The target is a Roadblock/LAMTOR2 domain-containing protein from Thermotogota.

Target sequence: MLESEIQKFVMELESLSPELGIELRLINEKGESLGTELPCRVPSLSIALAVSTGTRSTTSSEGILVSVIPVNVRGNKFLLAVFGEVTQDTGYRLLSKLPELIMRSGNHGQL

Starting binder sequence: NNEGLTPEEKEEERERNELEYRAAVIIGLRLERAVKRRGGRVSKEAVTALFAAIAPPEPSPYLLSLWARVLSLVSDQ

Folding the sequences together gives this model.
Amino acid sequence: MLESEIQKFVMELESLSPELGIELRLINEKGESLGTELPCRVPSLSIALAVSTGTRSTTSSEGILVSVIPVNVRGNKFLLAVFGEVTQDTGYRLLSKLPELIMRSGNHGQL
Amino acid sequence: NNEGLTPEEKEEERERNELEYRAAVIIGLRLERAVKRRGGRVSKEAVTALFAAIAPPEPSPYLLSLWARVLSLVSDQ
């Protein structure tokens, strides 16, 4: 019923992960995944900040960048969690190419 | 990280911002492809939330036009 509509949203969301090169999850305010297992634990402070401010909260957990943002799905409040393991891989690939790109911008240094 | 005094902290922030912007562009382009491949059958809520989660603080006109283009491809099923 309502639960199945949320499940369809979760499946759609997670099906985008491989195409985008990032890990996507829908979580509740307790930090529990409504779909597949999380790549790492989402810190409860980050969730609390996102809920209280209504805005994105980004932090590091177990060496992975995690961004959470409140989202409404069929009138229910959840959070979208974006995990930097895939984002770090995308950013890492960009970082490995950045010396060439930055030469045109005048920046030096890389991560 | 050992280049003179520590302008390094300001340089690291600039580099992070640039990488964040480029990642947002790459993910946006991949999302456009994914939405097209699915005939626009991607929930608007997912697209909007994703952009909000990955957008840099001051998105460029290019990123905003990409964002708008992706949203225009999203349809009701």

All structures and binding outcomes described here are computed predictions, and none has been measured.

## Trial 1: Binder position 67

With Trp67 mutated to Arg in its third helix, the binder is predicted to bind more tightly. Neither side chain keeps a contact with the target, so local interactions do not explain the gain. The binder does shift, bringing its Leu50 against target Leu20 and parting its Ala49 from target Leu80, which suggests an indirect effect. This variant becomes the working design.

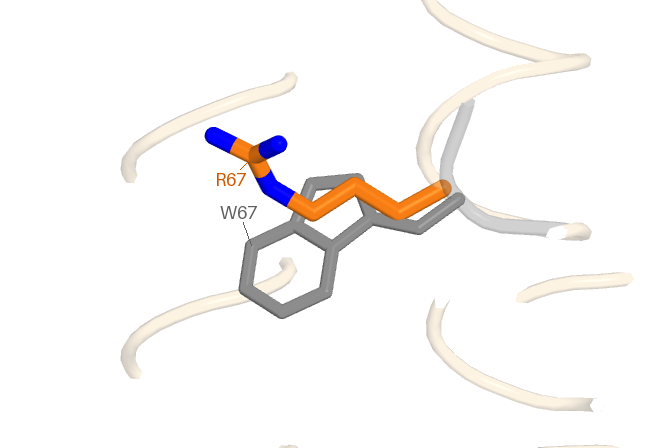
Binder Trp67 to Arg, with the old side chain in gray and the new in orange; target residues, blue in the close-ups, are too distant to appear here. Dashes in these pictures mark polar contacts in a single prediction; the description keeps to bonds found in a majority of the models.

## Trial 2: Binder positions 5, 9 and 27

Leu5 to Phe, Glu9 to Tyr and Ile27 to Met together have a strongly negative predicted effect. In the first helix, Ile27 lies against target Leu20 and Ile22, whereas Met27 retains only Ile22 in a shifted pose. Loop position 5 stays out of contact, and Tyr9 merely grazes target Arg104. Flexible methionine may fit the hydrophobic patch less well than branched isoleucine, but its share of the loss is not isolated. None of the three is kept.

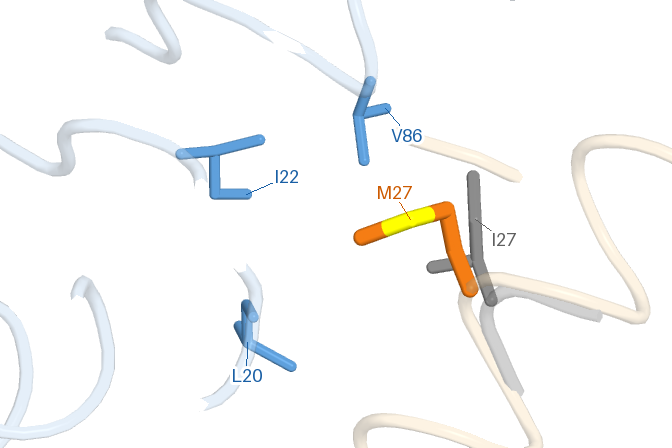
Binder Ile27 to Met, beside target Leu20, Ile22 and Val86.

## Trial 3: Binder position 42

Mutating Val42 to His, in the loop between the first two helices, gives a variant predicted to bind much more weakly. Valine sits just within reach of target Glu12 and Leu16. With histidine the binder cannot be placed reliably, so there are no new contacts to interpret. A larger, more polar ring may be hard to accommodate here, and valine stays.

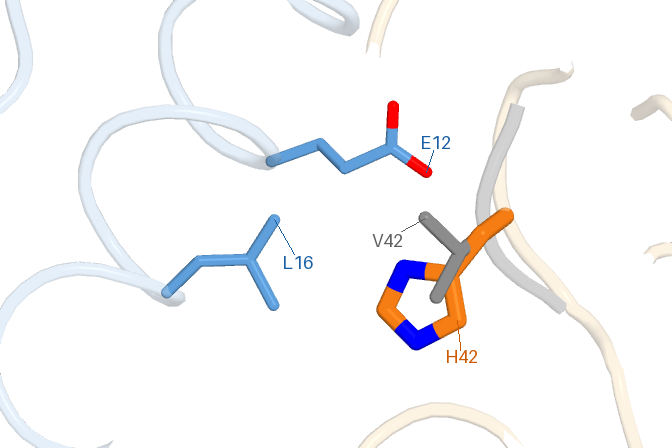
Binder Val42 to His, overlaid on the working design's pose near target Glu12 and Leu16.

## Trial 4: Binder position 2

Asn2 to Leu leaves predicted binding about the same. This position in the amino-terminal loop forms no lasting contact with either residue, so the added hydrophobic surface apparently finds no partner. The working design is unchanged.

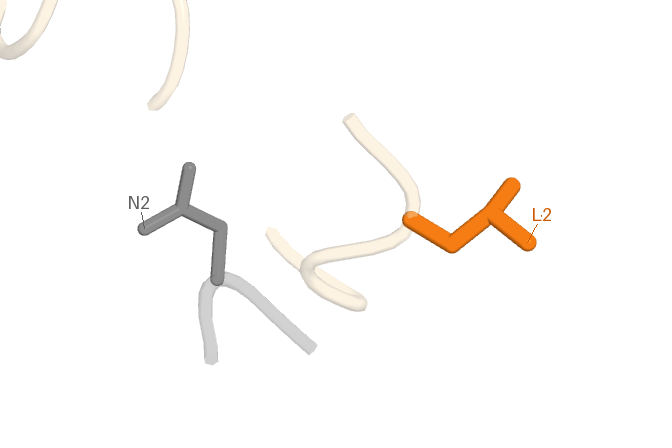
Binder Asn2 to Leu, with no target residue near enough to draw.

## Trial 5: Binder positions 30, 41 and 54

A variant combining Arg30 to Tyr, Arg41 to Ala and Ile54 to Leu is predicted to bind far more weakly. Arg30, in the first helix, rests against target Leu20 and hydrogen-bonds to its backbone. Tyr30 loses that bond while touching target Leu20, Leu94, Lys97 and Leu101. Binder positions 41 and 54 remain in marginal contact with target Glu12 and Arg56, respectively.

The pose also moves, setting binder Arg22 and Ile26 against target Leu95 and bringing binder Arg33 close to target Arg104. The lost hydrogen bond and the meeting of like charges could outweigh the added packing, although no single mutation can be blamed. All three are set aside.

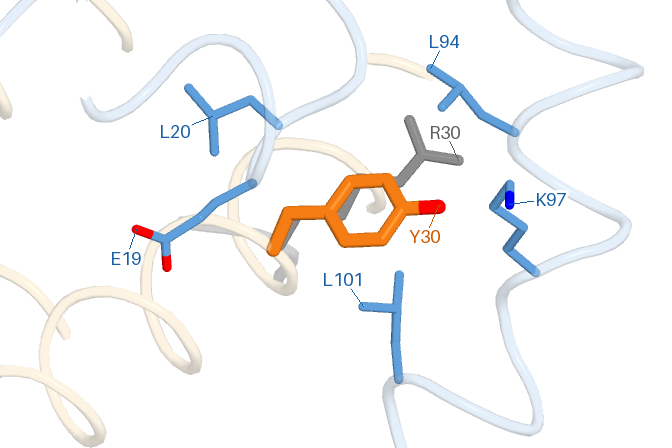
Binder Arg30 to Tyr, with target Glu19, Leu20, Leu94, Lys97 and Leu101.

## Trial 6: Binder position 45

The predicted effect of Glu45 to Tyr, in the second helix, is negative. Glutamate lies against target Phe9 and forms a salt bridge with target Arg74, and tyrosine preserves only the Phe9 contact. As the binder shifts, its Ala49 leaves target Val71 and its Leu50 leaves target Leu80. The bulky ring may be disturbing nearby packing while offering nothing in exchange for the charge pair. The mutation is not retained.

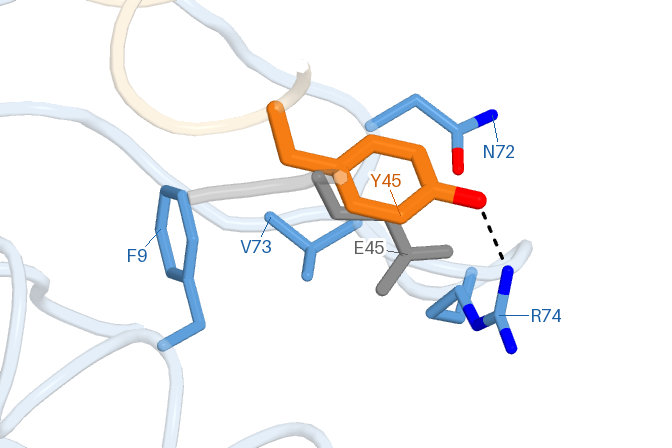
Binder Glu45 to Tyr, near target Phe9, Asn72, Val73 and Arg74.

## Trial 7: Binder position 42

With Val42 mutated to Lys, the binder is predicted to bind much more weakly. Valine's light contact with target Glu12 and Leu16 gives way to a complex too uncertain to interpret, even though lysine could in principle pair with the glutamate. Taken with the histidine result, this suggests that the loop tolerates larger polar side chains poorly. The working design keeps valine.

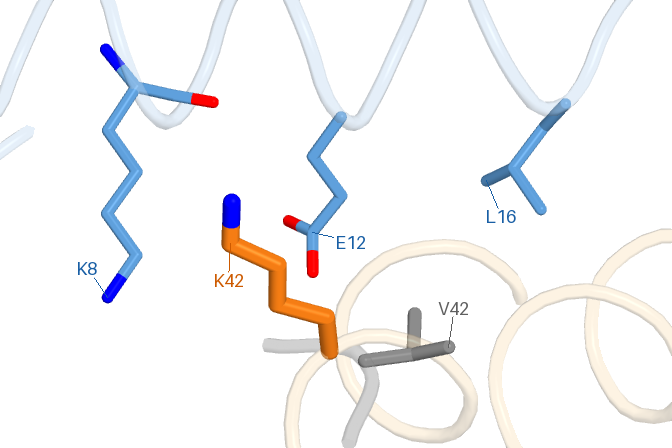
Binder Val42 to Lys, overlaid on the working design's pose beside target Lys8, Glu12 and Leu16.

## Trial 8: Binder position 50

Leu50 to Ile, in the second helix, has a positive predicted effect. Both isomers contact target Leu20 and Leu24, but isoleucine exchanges target Leu80 for Leu13. Binder Ala49 also loses its contact with target Val71. Since hydrophobicity hardly changes, shape is the likelier cause: branching nearer the backbone may suit this cluster of leucines. Ile50 joins the working design.

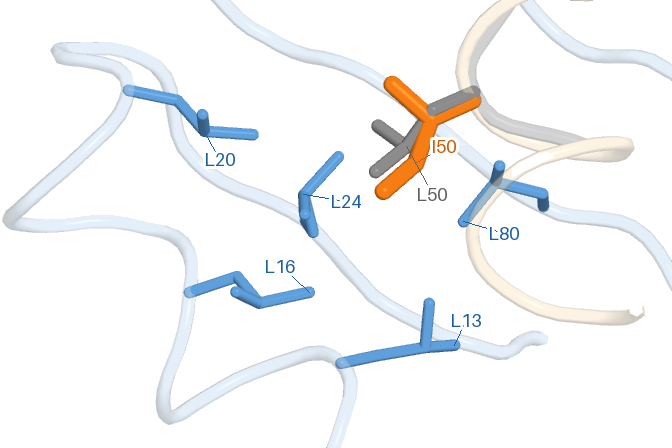
Binder Leu50 to Ile, among target Leu13, Leu16, Leu20, Leu24 and Leu80.

## Trial 9: Binder position 45

Changing Glu45 to Leu yields a binder predicted to bind more tightly. In the current working design, glutamate touches target Phe9 but no longer shows the salt bridge to target Arg74. Leucine keeps Phe9 and adds target Val71 and Val73, while binder Ala53 settles against target Ile69. Given the result with tyrosine, this nonpolar patch seems to prefer an aliphatic side chain of moderate size. Leu45 is carried forward.

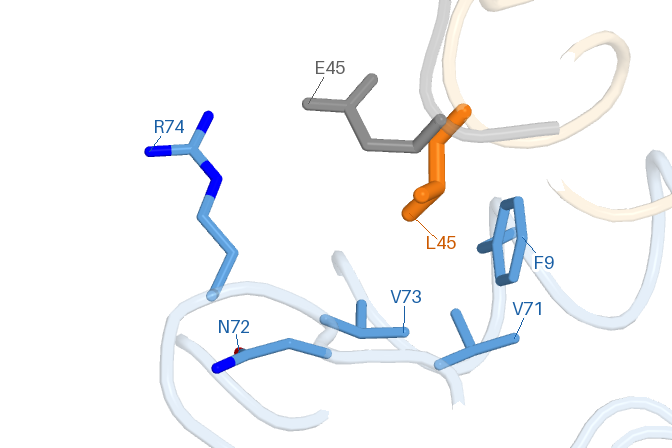
Binder Glu45 to Leu, with target Phe9, Val71, Asn72, Val73 and Arg74.

## Trial 10: Binder positions 31, 46 and 55

For Leu31 to Glu, Ala46 to Ser and Ala55 to Leu in combination, the predicted effect is strongly negative. Beforehand, Leu31 in the first helix meets target Leu16 and Leu20, and Ala46 in the second brushes target Phe9, Glu12 and Leu13. The backbone of loop residue Ala55 hydrogen-bonds to target Arg56. The variant has no dependable pose. Placing a charge against two leucines is a plausible cause, but the other mutations may contribute, and all are discarded.

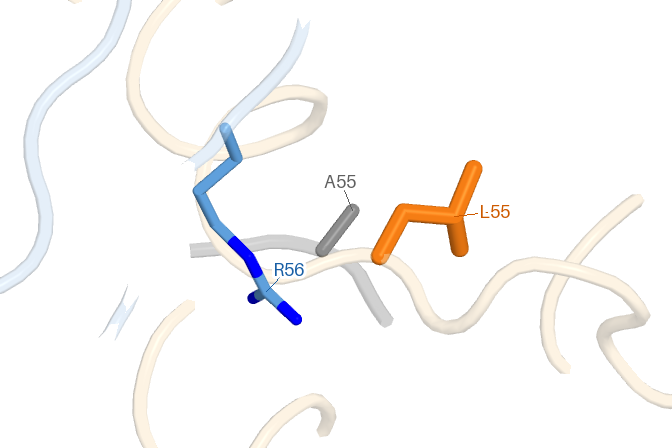
Binder Ala55 to Leu, overlaid on the working design's pose next to target Arg56.

## Trial 11: Binder position 53

After Ala53 is mutated to Phe in the second helix, the binder is predicted to bind more weakly. Alanine touches target Ile69. Phenylalanine also reaches target Arg56, Ser67 and Val82, and its backbone hydrogen-bonds to that arginine. However, the pose shifts, binder Ala52 loses target Ile69, and binder Ala55 loses its backbone bond to Arg56. The ring appears to gain its contacts at its neighbors' expense, and Ala53 remains.

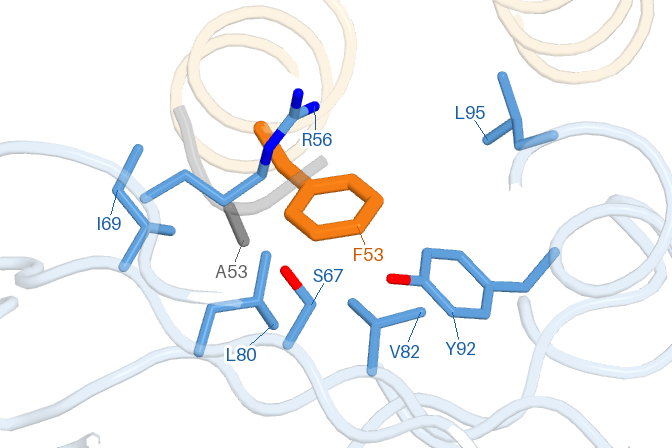
Binder Ala53 to Phe, with surrounding target residues including Arg56, Ser67, Ile69 and Val82.

## Trial 12: Binder position 2

Asn2 to Leu, now in a design carrying Ile50 and Leu45, again makes no appreciable difference to predicted binding. Neither side chain engages the target steadily, and asparagine is left in place.

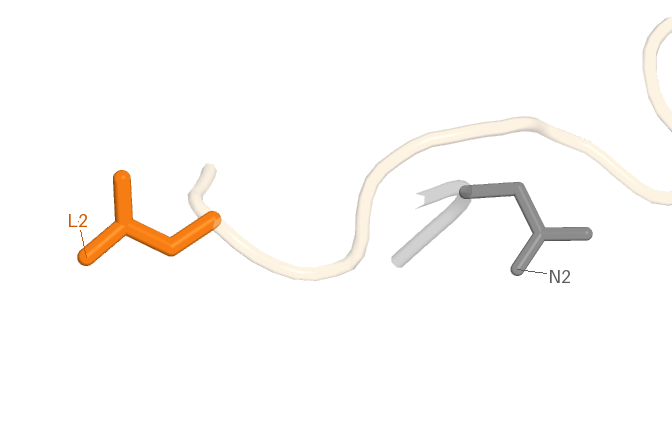
Binder Asn2 to Leu, with the target out of drawing range.

## Trial 13: Binder position 77

The predicted effect of Gln77 to Asn, at the carboxyl terminus, is essentially neutral. Neither amide holds a contact with the target. Binder Ala53 loses touch with target Ile69 without evident cost. The mutation is not adopted in this trial.

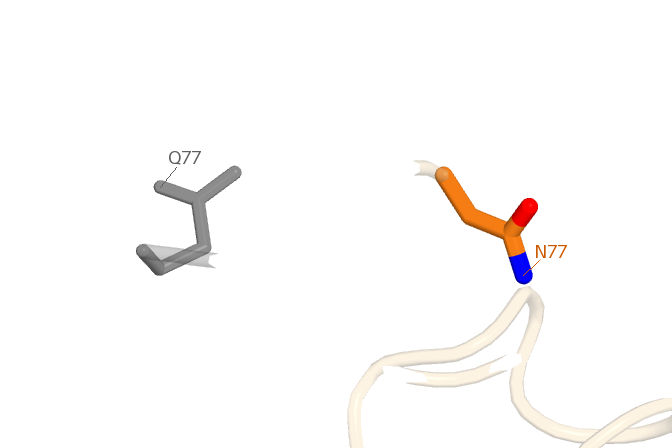
Binder Gln77 to Asn, with no target residue close enough to show.

## Trial 14: Binder positions 21, 74 and 77

Tyr21 to Asp, Val74 to Ala and Gln77 to Asn together produce a design predicted to bind more tightly. Position 21 lies in the first helix and the others in the terminal loop, and none has a persistent target contact before or after. The pose shifts, but the contacts do not account for the gain. Because Gln77 to Asn alone is neutral, one or both of the other mutations probably matter. All three enter the working design.

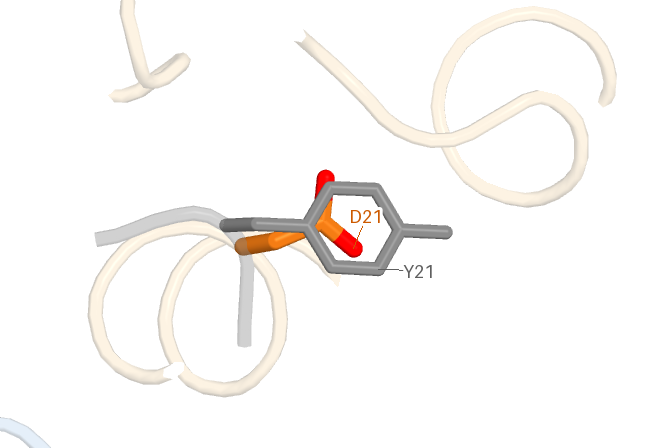
Binder Tyr21 to Asp, too far from the target for any of its residues to be drawn.

## Trial 15: Binder position 16

Predicted binding is about the same after Arg16 is mutated to Glu in the first helix. Arginine has no stable partner on the target, while glutamate lies against target Lys97 and Leu101. No salt bridge to the lysine appears, and the new contacts seem to add little. Arg16 is retained.

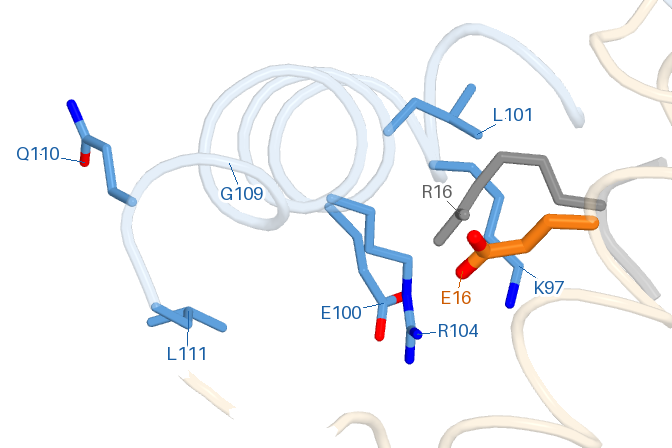
Binder Arg16 to Glu, near target residues including Lys97, Glu100, Leu101 and Arg104.

## Trial 16: Binder position 27

Ile27 to Val has a neutral predicted effect. The shorter side chain gives up target Val86 but preserves target Leu20 and Ile22, which suggests that those two are the more important partners. The working design continues with isoleucine.

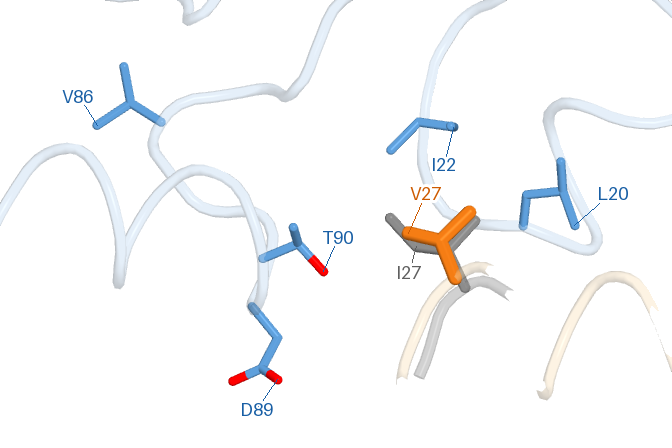
Binder Ile27 to Val, with target Leu20, Ile22, Val86, Asp89 and Thr90.

## Trial 17: Binder position 42

A binder with Val42 mutated to Ile is predicted to bind about as tightly as the working design. Valine now rests against target Leu16, and isoleucine keeps this contact while extending to target Glu12. Unlike histidine and lysine, it preserves a branched, nonpolar side chain, which may be why it is tolerated. Valine is kept.

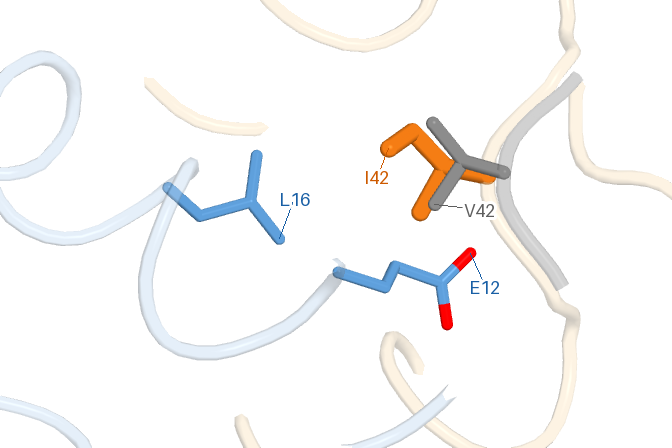
Binder Val42 to Ile, beside target Glu12 and Leu16.

## Trial 18: Binder position 56

Pro56 to Gln, in the loop after the second helix, has a negative predicted effect. Both residues only skim target Arg56, so the contacts offer no explanation. Proline restricts the backbone and may help hold binder Ala55 in position for its hydrogen bond. The mutation is dropped.

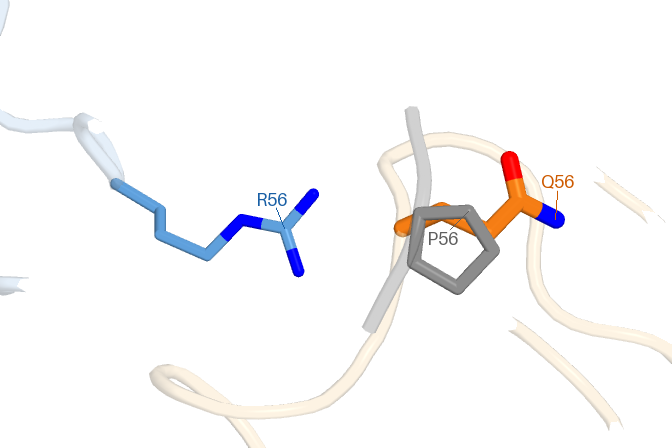
Binder Pro56 to Gln, next to target Arg56.

## The resulting design and the target's preferences

The best design overall is that of trial 14, which is predicted to bind much more tightly than the start. It carries Tyr21 to Asp, Glu45 to Leu, Leu50 to Ile, Trp67 to Arg, Val74 to Ala and Gln77 to Asn, and its interface is modelled with confidence.

Final binder sequence: NNEGLTPEEKEEERERNELEDRAAVIIGLRLERAVKRRGGRVSKLAVTAIFAAIAPPEPSPYLLSLRARVLSLASDN

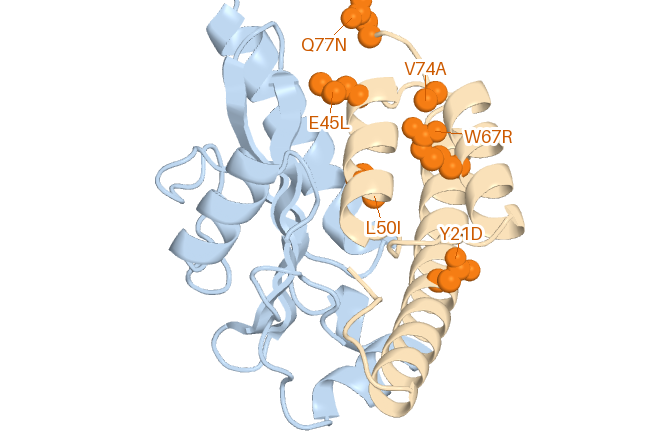
The whole final complex, with the target in pale blue, the binder in pale orange and the side chains that differ from the start as orange spheres.

The predictions favor an interface built on aliphatic side chains of moderate size. In the binder's first helix, Ile or Val at position 27 covers target Leu20 and Ile22, Leu31 meets target Leu16 and Leu20, and Leu19 meets target Leu95. In the second helix, Leu45 lies against target Phe9 and Val73, and Ile50 against target Leu13, Leu20 and Leu24, each supported by a single-mutation gain. Between the helices, position 42 suits Val or Ile beside target Leu16. The small Ala52 and Ala53 fit against target Ile69, and proline is preferred to glutamine at binder position 56.

Polar contacts accompany this packing, though none of the following is tested alone. Binder Glu20 pairs with target Arg56, which also bonds to the backbone of binder Ala55. Binder Arg30 hydrogen-bonds to the backbone of target Leu20, binder Arg38 engages target Ser15 and Glu19, and binder Ser43 bonds to target Glu12.

The predictions disfavor aromatic bulk at binder positions 45 and 53 and larger polar residues at 42. Less certainly, because these changes come in combinations, they argue against a charge at 31, methionine at 27 and the replacement of Arg30. Positions outside the interface can matter in ways the contacts do not reveal, but within it the predictions favor side chains that fit without dislodging the hydrogen bonds around them.